The target was an anti-sigma factor antagonist from Anaeromicrobium, or possibly one domain of it. Its site was mostly helical, with a few loop residues, and mixed hydrophobic side chains with polar and charged ones.

The target's sequence was: MSLDISYKNAGEEWIVYLSGEIDIYTANKFKETLHELSNQRIKDIKLECTNLTYMDSTGFGVLIGALKKLKAQNKNIIIENPGTNILKLLKITGLDKVFVIK

The binder, a nanobody of 126 residues, started as: EVQLQASGGGLVQAGGSLRLSCAASGRISGTAVSAWFRQAPGKEREFVTAISEDGRRTSYTDSVKGRFTISRDNAKNTVYLEMNSLKPEDTAVYYCATLVVYYDEDGNPVDMDEYWGQGTQVTVSS

Predicted complex (target, then binder):
């Protein structure tokens, strides 16, 4: 559907605000944003998910790819305020042990 | 590469029961989770339930908890959804899916895929 992304440099971390849906139609936008932030500076990326209504495996795949770059520098992806169904998918797939969930 | 076939839908009266099956063909090299989603007319697809590859962990959306049971038979490569105490609100096309996380030799995730079956219609009359 649609995805709006904004972000800010919060010193020790990037804060990325996600609104809408992450799927095959929006995943490239999401991927390009995370790639650009890491090209500027490798640091923790905090995803603010209060307004994120949907994410499928395309979106999780983008996050897994981005995490590889961050882990080389001992940095993490933090998923903040995931919706109930997103959280259930993270837990049943084991990805809740890969990402920091807040 | 992985193909899923869902079956077992039908028309049933409220309070009734149905058992859906999802047979998989092909082999998965990653860690796989089997799931059921549903889509009612005019609504977005929603998560219903999931089961881990070894069958030890399950998850249910709140509205079906206590009424639906997911199980798997790894010898038949088939996942089942037993639906009891059905309500008209459960009317939807039910889709089975396999969610696969791929890991490298060090145990780090490197990718994730979804494989979807064609849906099977469940209609619950009042």
């Amino acid at each position: 559907m649609s995805l709006d992304i904004s972000y800010k440099n919060a010193g020790e971390e990037w804060i990325v605000y996600l609104s809408g849906e992450i799927d095959i139609y929006t995943a490239n936008k999401f991927k390009e944003t995370l790639h650009e932030l890491s090209n500027q500076r490798i640091k923790d990326i905090k995803l603010e998910c209060t307004n994120l209504t949907y994410m499928d495996s395309t979106g999780f795949g983008v996050l897994i790819g981005a995490l590889k770059k961050l882990k080389a520098q001992n940095k993490n992806i933090i998923i903040e305020n995931p919706g109930t169904n997103i959280l259930k998918l993270l837990k049943i797939t084991g990805l809740d042990k890969v990402f920091v969930i807040k | 590469e992985v193909q899923l076939q869902a079956s077992g839908g039908g028309l049933v009266q409220a309070g009734g029961s149905l058992r859906l099956s999802c047979a998989a063909s092909g082999r998965i090299s990653g860690t796989a989770v089997s799931a059921w989603f549903r889509q009612a007319p005019g609504k977005e697809r929603e998560f219903v339930t999931a089961i881990s590859e070894d069958g030890r962990r399950t998850s249910y959306t709140d509205s079906v908890k206590g009424r639906f049971t997911i199980s798997r038979d790894n010898a038949k490569n088939t996942v089942y959804l037993e639906m009891n105490s059905l309500k008209p609100e459960d009317t939807a096309v039910y889709y089975c899916a396999t969610l696969v996380v791929y890991y490298d030799e060090d145990g780090n995730p490197v990718d994730m895929d979804e494989y979807w079956g064609q849906g099977t219609q469940v209609t619950v009359s009042s």

Numbering ran sequentially along each chain, not by an antibody scheme. All the structures and binding effects here were computed, and none was measured. Each step made one or more replacements in the best design so far, the incumbent.

We begin in the binder's CDR3, where predicted binding after E114→L was weaker. The glutamate had sat near the like charge of target D56, but it had also hydrogen-bonded to target S57. Leucine gave no reliable pose, suggesting that losing polarity cost more than removing the charge saved.

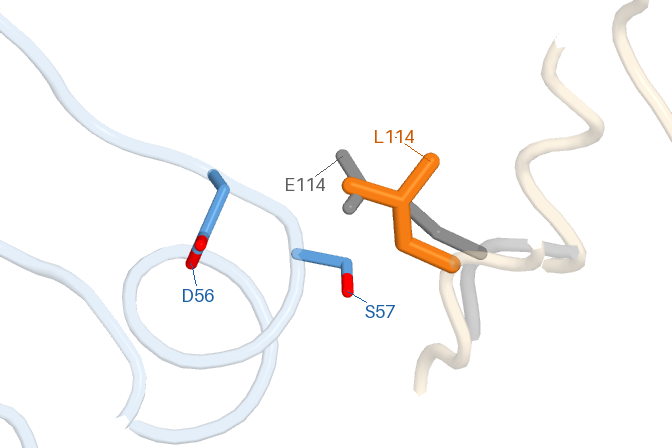
E114→L is shown with the old side chain gray, the new one orange, and target D56 and S57 blue. Dashes in these pictures mark polar contacts in a single prediction; the description keeps to bonds found in a majority of the models.

S59→R, in CDR2, was worth a look because it impaired predicted binding. The serine had only grazed target K88. A long, positive side chain beside that lysine may have been repelled, though the modelled complex was too uncertain to show it.

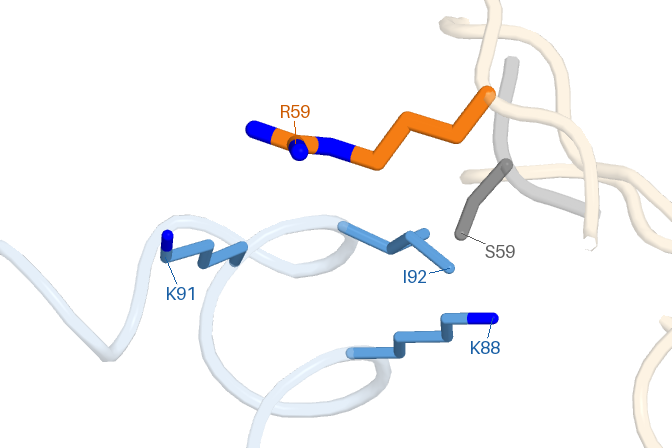
S59→R is shown with target K88, K91 and I92.

Consider P109→E/M112→K, both in CDR3. Relative to the incumbent, computed affinity was sharply lowered. The proline had rested against target I64 and V98, and the methionine against target S57 and F60. Charges probably suited this largely hydrophobic surface poorly, but no clear pose emerged, and the step could not separate the replacements.

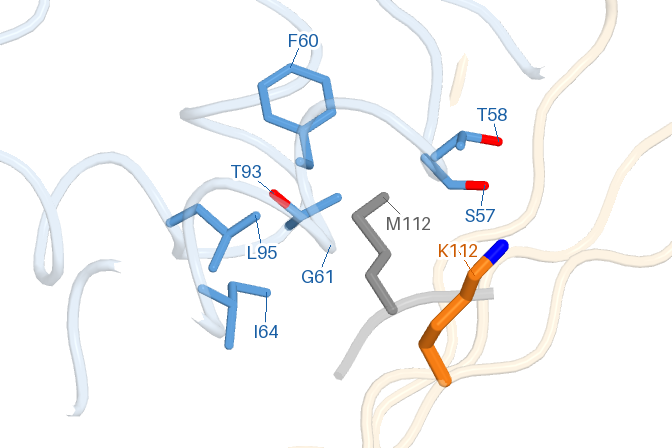
M112→K is laid onto the earlier pose, with target residues including S57, F60 and I64.

Next came L99→P/M112→T in CDR3: likely a better binder, and the pair was carried forward. Position 99 traded a faint contact with target L89 for one with target S57. The smaller threonine gave up methionine's packing, lay against target G61 and hydrogen-bonded to the backbone of target S57. Elsewhere, binder F37 met target Y54, while binder Y103 and V110 gained hydrogen bonds to target T93 and K68, respectively. The loop may have settled more comfortably, though this step alone credited neither replacement.

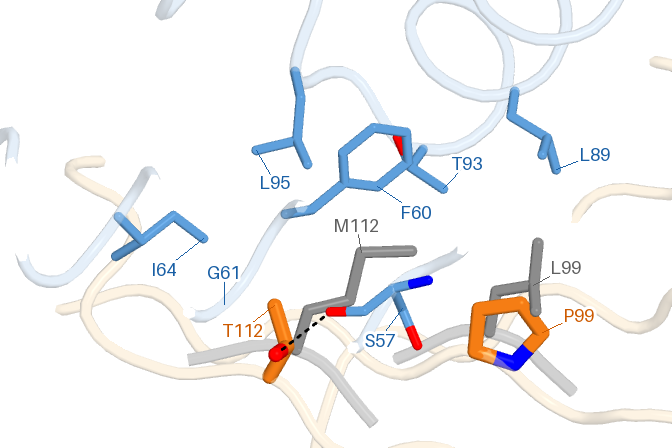
L99→P/M112→T is shown with target residues including S57, F60, G61 and L89.

Predicted binding after E114→N was much stronger, and this became the incumbent. Asparagine kept a hydrogen bond and packing with target S57 without bringing a negative charge close to target D56. That relief apparently outweighed the loss of the glutamate's bonds to the target backbone, and of the bond from binder Y103 to target T93. Taken with the leucine result, this pointed to a neutral but polar side chain.

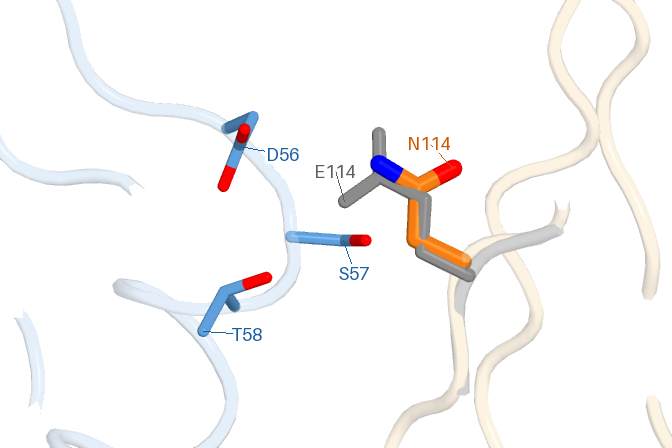
E114→N is shown with target D56, S57 and T58.

V101→P, in CDR3, deserved attention because it severely impaired modelled binding. Valine had made hydrophobic contact with target L95, and the variant could not be placed with confidence. Proline restricts the backbone and lacks an amide hydrogen, so it may have distorted the loop.

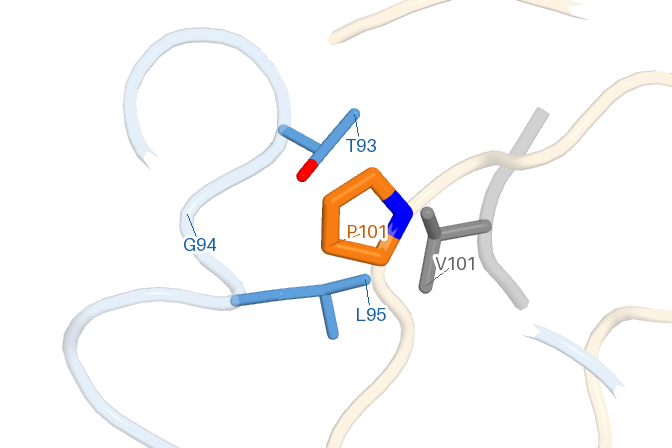
V101→P is shown with target T93, G94 and L95.

Take S52→P, in CDR2. Expected affinity fell far below the incumbent's, with no dependable pose. The serine had merely brushed target I92, so a disturbed CDR2 backbone seemed a likelier cause than the lost contact.

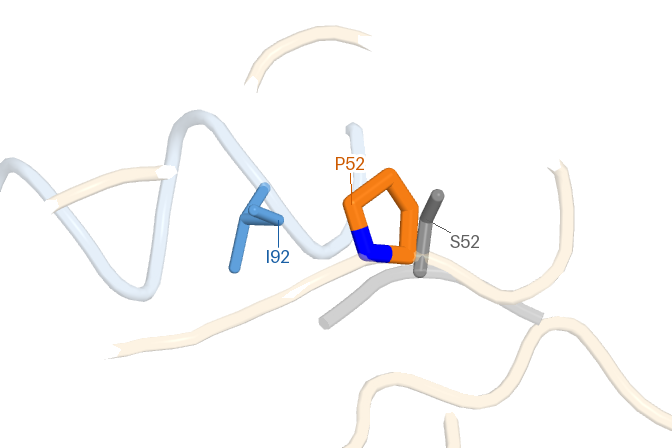
S52→P is shown with target I92.

Then came Y103→I/V110→I in CDR3: likely a far poorer binder. The tyrosine had lightly touched target T93 and L95, while the valine had leaned on target K68 and bonded to it through its own backbone. Both new side chains were hydrophobic, yet the binding arrangement became uncertain, and either replacement could have been responsible.

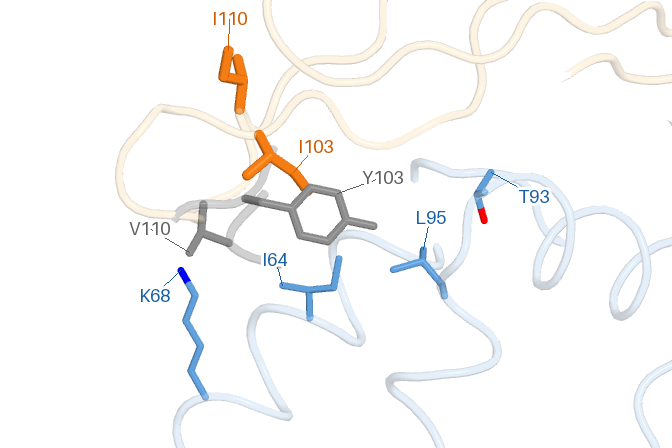
Y103→I/V110→I is laid onto the earlier pose, with target I64, K68, T93 and L95.

Computed binding after P109→D was much weaker. This CDR3 proline had nestled against target I64, L95 and V98. No trustworthy pose remained, plausibly because a carboxylate is costly to strip of water and that patch offered no polar partner in return.

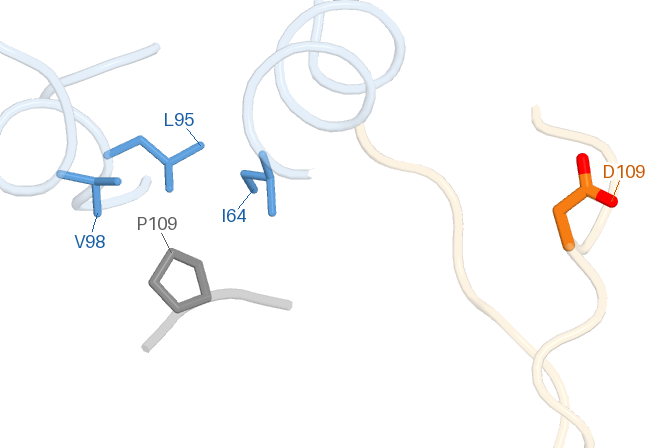
P109→D is laid onto the earlier pose, with target I64, L95 and V98.

P109→S was worth examining because it, too, greatly impaired predicted binding and left the pose unresolved. Serine is neutral, so charge alone could not explain both results. The position seemed to need proline's nonpolar ring, its hold on the loop's shape, or both.

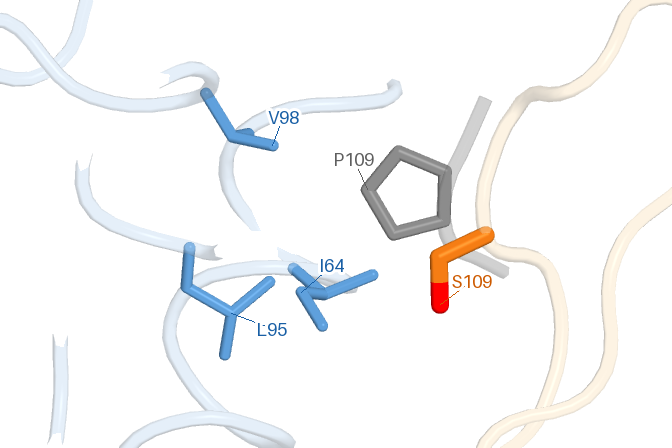
P109→S is laid onto the earlier pose, with target I64, L95 and V98.

Now consider N114→D in CDR3. Predicted affinity was greatly lowered. Aspartate, nearly the same shape as asparagine, hydrogen-bonded to target S57 and T58, but it restored the negative charge near target D56. Binder Y103 and W116 gained contacts, while binder D113 lost its backbone bond to target S57. As with glutamate, repulsion probably counted for more than the added contacts.

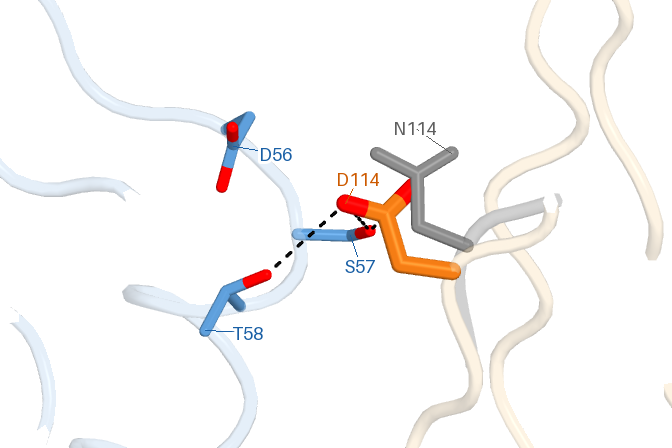
N114→D is shown with target D56, S57 and T58.

D111→N, in the same loop, gave what was likely a much poorer binder than the incumbent. Both side chains only skimmed target I64, so the contacts did not explain the drop.

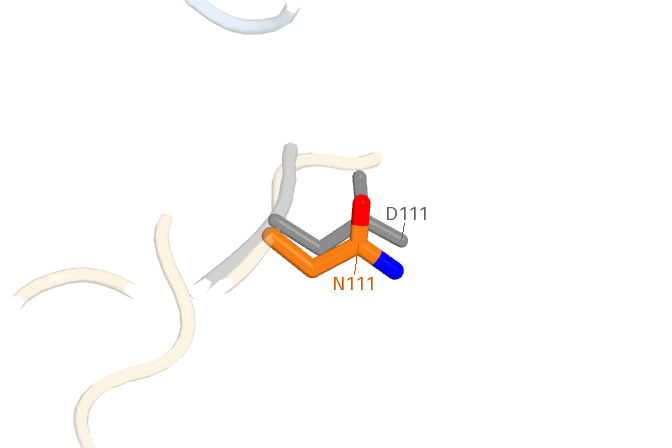
D111→N is shown with no target residue close enough to draw.

Modelled binding after D113→L was far weaker. This CDR3 residue lost its backbone hydrogen bond to target S57, and leucine found no lasting contact. Binder T112 also lost its bond to that serine, and binder V110 its packing against target K68, although binder Y103 regained its bond to target T93. The aspartate may have helped to position its neighbours.

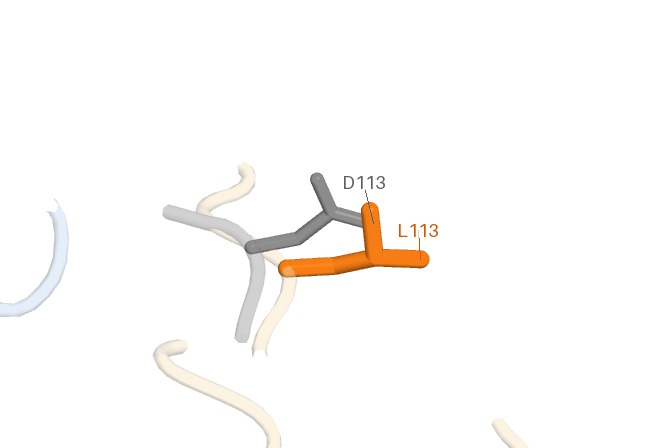
D113→L is shown with no target residue near enough to include.

P99→L was worth a look because it left predicted binding about the same, and the incumbent stayed. The restored leucine packed against target S57 and T93, and binder F37 and W116 gained contacts, but binder V101, V110 and T112 lost some. Those changes apparently balanced. This hinted that M112→T had driven the earlier paired gain, although position 114 had changed in between.

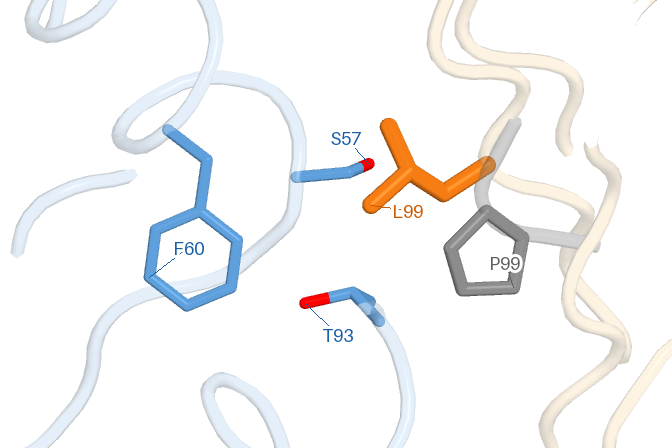
P99→L is shown with target S57, F60 and T93.

Take T58→V/D113→N, in the binder's CDR2 and CDR3. Computed affinity dropped steeply. Valine, like threonine, scarcely reached target I92, while asparagine kept only a faint touch on target S57 in place of the backbone bond. Again binder V110 lost its packing and binder Y103 regained its bond. The resemblance to D113→L cast suspicion on position 113 without isolating it.

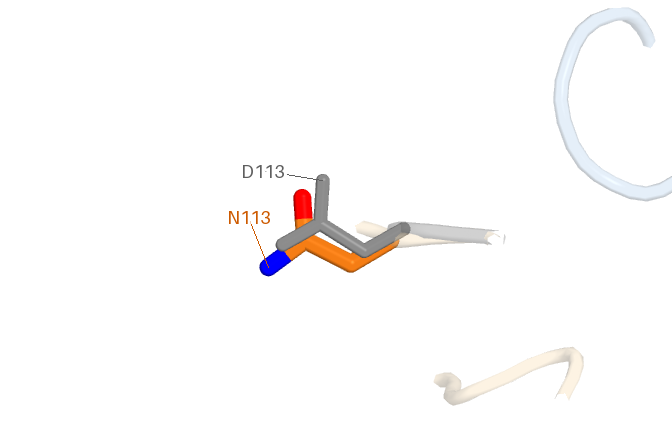
D113→N is shown with no target residue close enough to draw.

Then came T112→A in CDR3: likely a better binder, and it became the incumbent. Alanine gave up the hydrogen bond to target S57 and the contact with target G61, and settled against target F60. Binder D113 gained a hydrogen bond to target T58, while binder N114 lost its packing on target S57. Methionine had also reached that phenylalanine, so the advantage may have lain in making a nonpolar contact with little bulk.

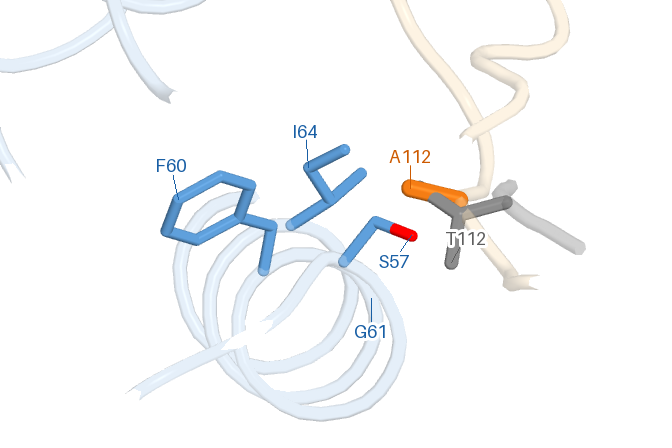
T112→A is shown with target S57, F60, G61 and I64.

Predicted binding after P99→G/N114→Q was much weaker, with no convincing pose. Both CDR3 residues had by then made only glancing contacts, including with target S57. Glycine could have loosened the loop, or the longer glutamine could have fitted poorly, but the contacts did not settle it.

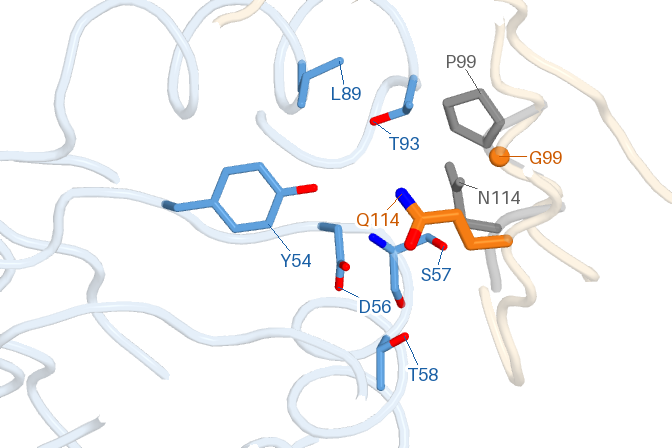
P99→G/N114→Q is shown with target residues including S57, T58, L89 and T93.

S52→Y/V100→Y, in CDR2 and CDR3, merited a look because it badly impaired expected binding. The serine had just reached target I92, and the valine target S57. One or both rings may have been too bulky, though without a reliable pose that remained an inference.

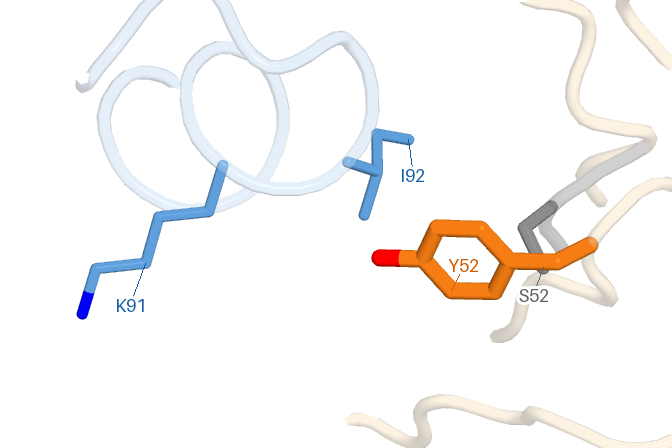
S52→Y is shown with target K91 and I92.

The best design overall carried L99→P/M112→A/E114→N. It was predicted to bind far better than the start, with a confidently modelled interface.

Its sequence was: EVQLQASGGGLVQAGGSLRLSCAASGRISGTAVSAWFRQAPGKEREFVTAISEDGRRTSYTDSVKGRFTISRDNAKNTVYLEMNSLKPEDTAVYYCATPVVYYDEDGNPVDADNYWGQGTQVTVSS

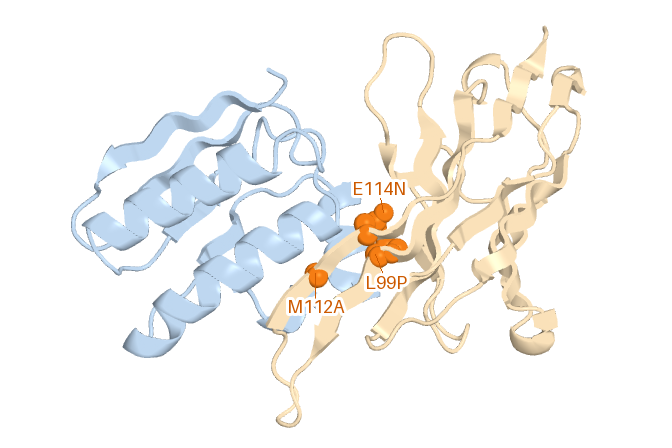
The final complex is shown with the target pale blue, the binder pale orange, and side chains that differ from the start as orange spheres.

So what did this target want? The predictions favored hydrophobic contact with its helices: binder P109 against target I64 and V98, binder V101 against target L95, and a small side chain, A112, against target F60. Near target D56 they favored a short, neutral, polar residue at binder position 114, with the aspartates at 111 and 113 retained. Position 99 accepted proline or leucine.

Other contacts came from positions that were never varied. Binder V33, A50 and R57 gathered around target I92, while in the framework F37 met target Y54, F47 lay against target N85, K88 and L89, and D62 formed a salt bridge with target K88.

The predictions disfavored an acid or leucine at binder position 114, aspartate or serine at 109, arginine at 59, and proline at 52 or 101. Overall, they seemed to reward a close nonpolar fit and relief of repulsion at target D56 more than extra hydrogen bonds.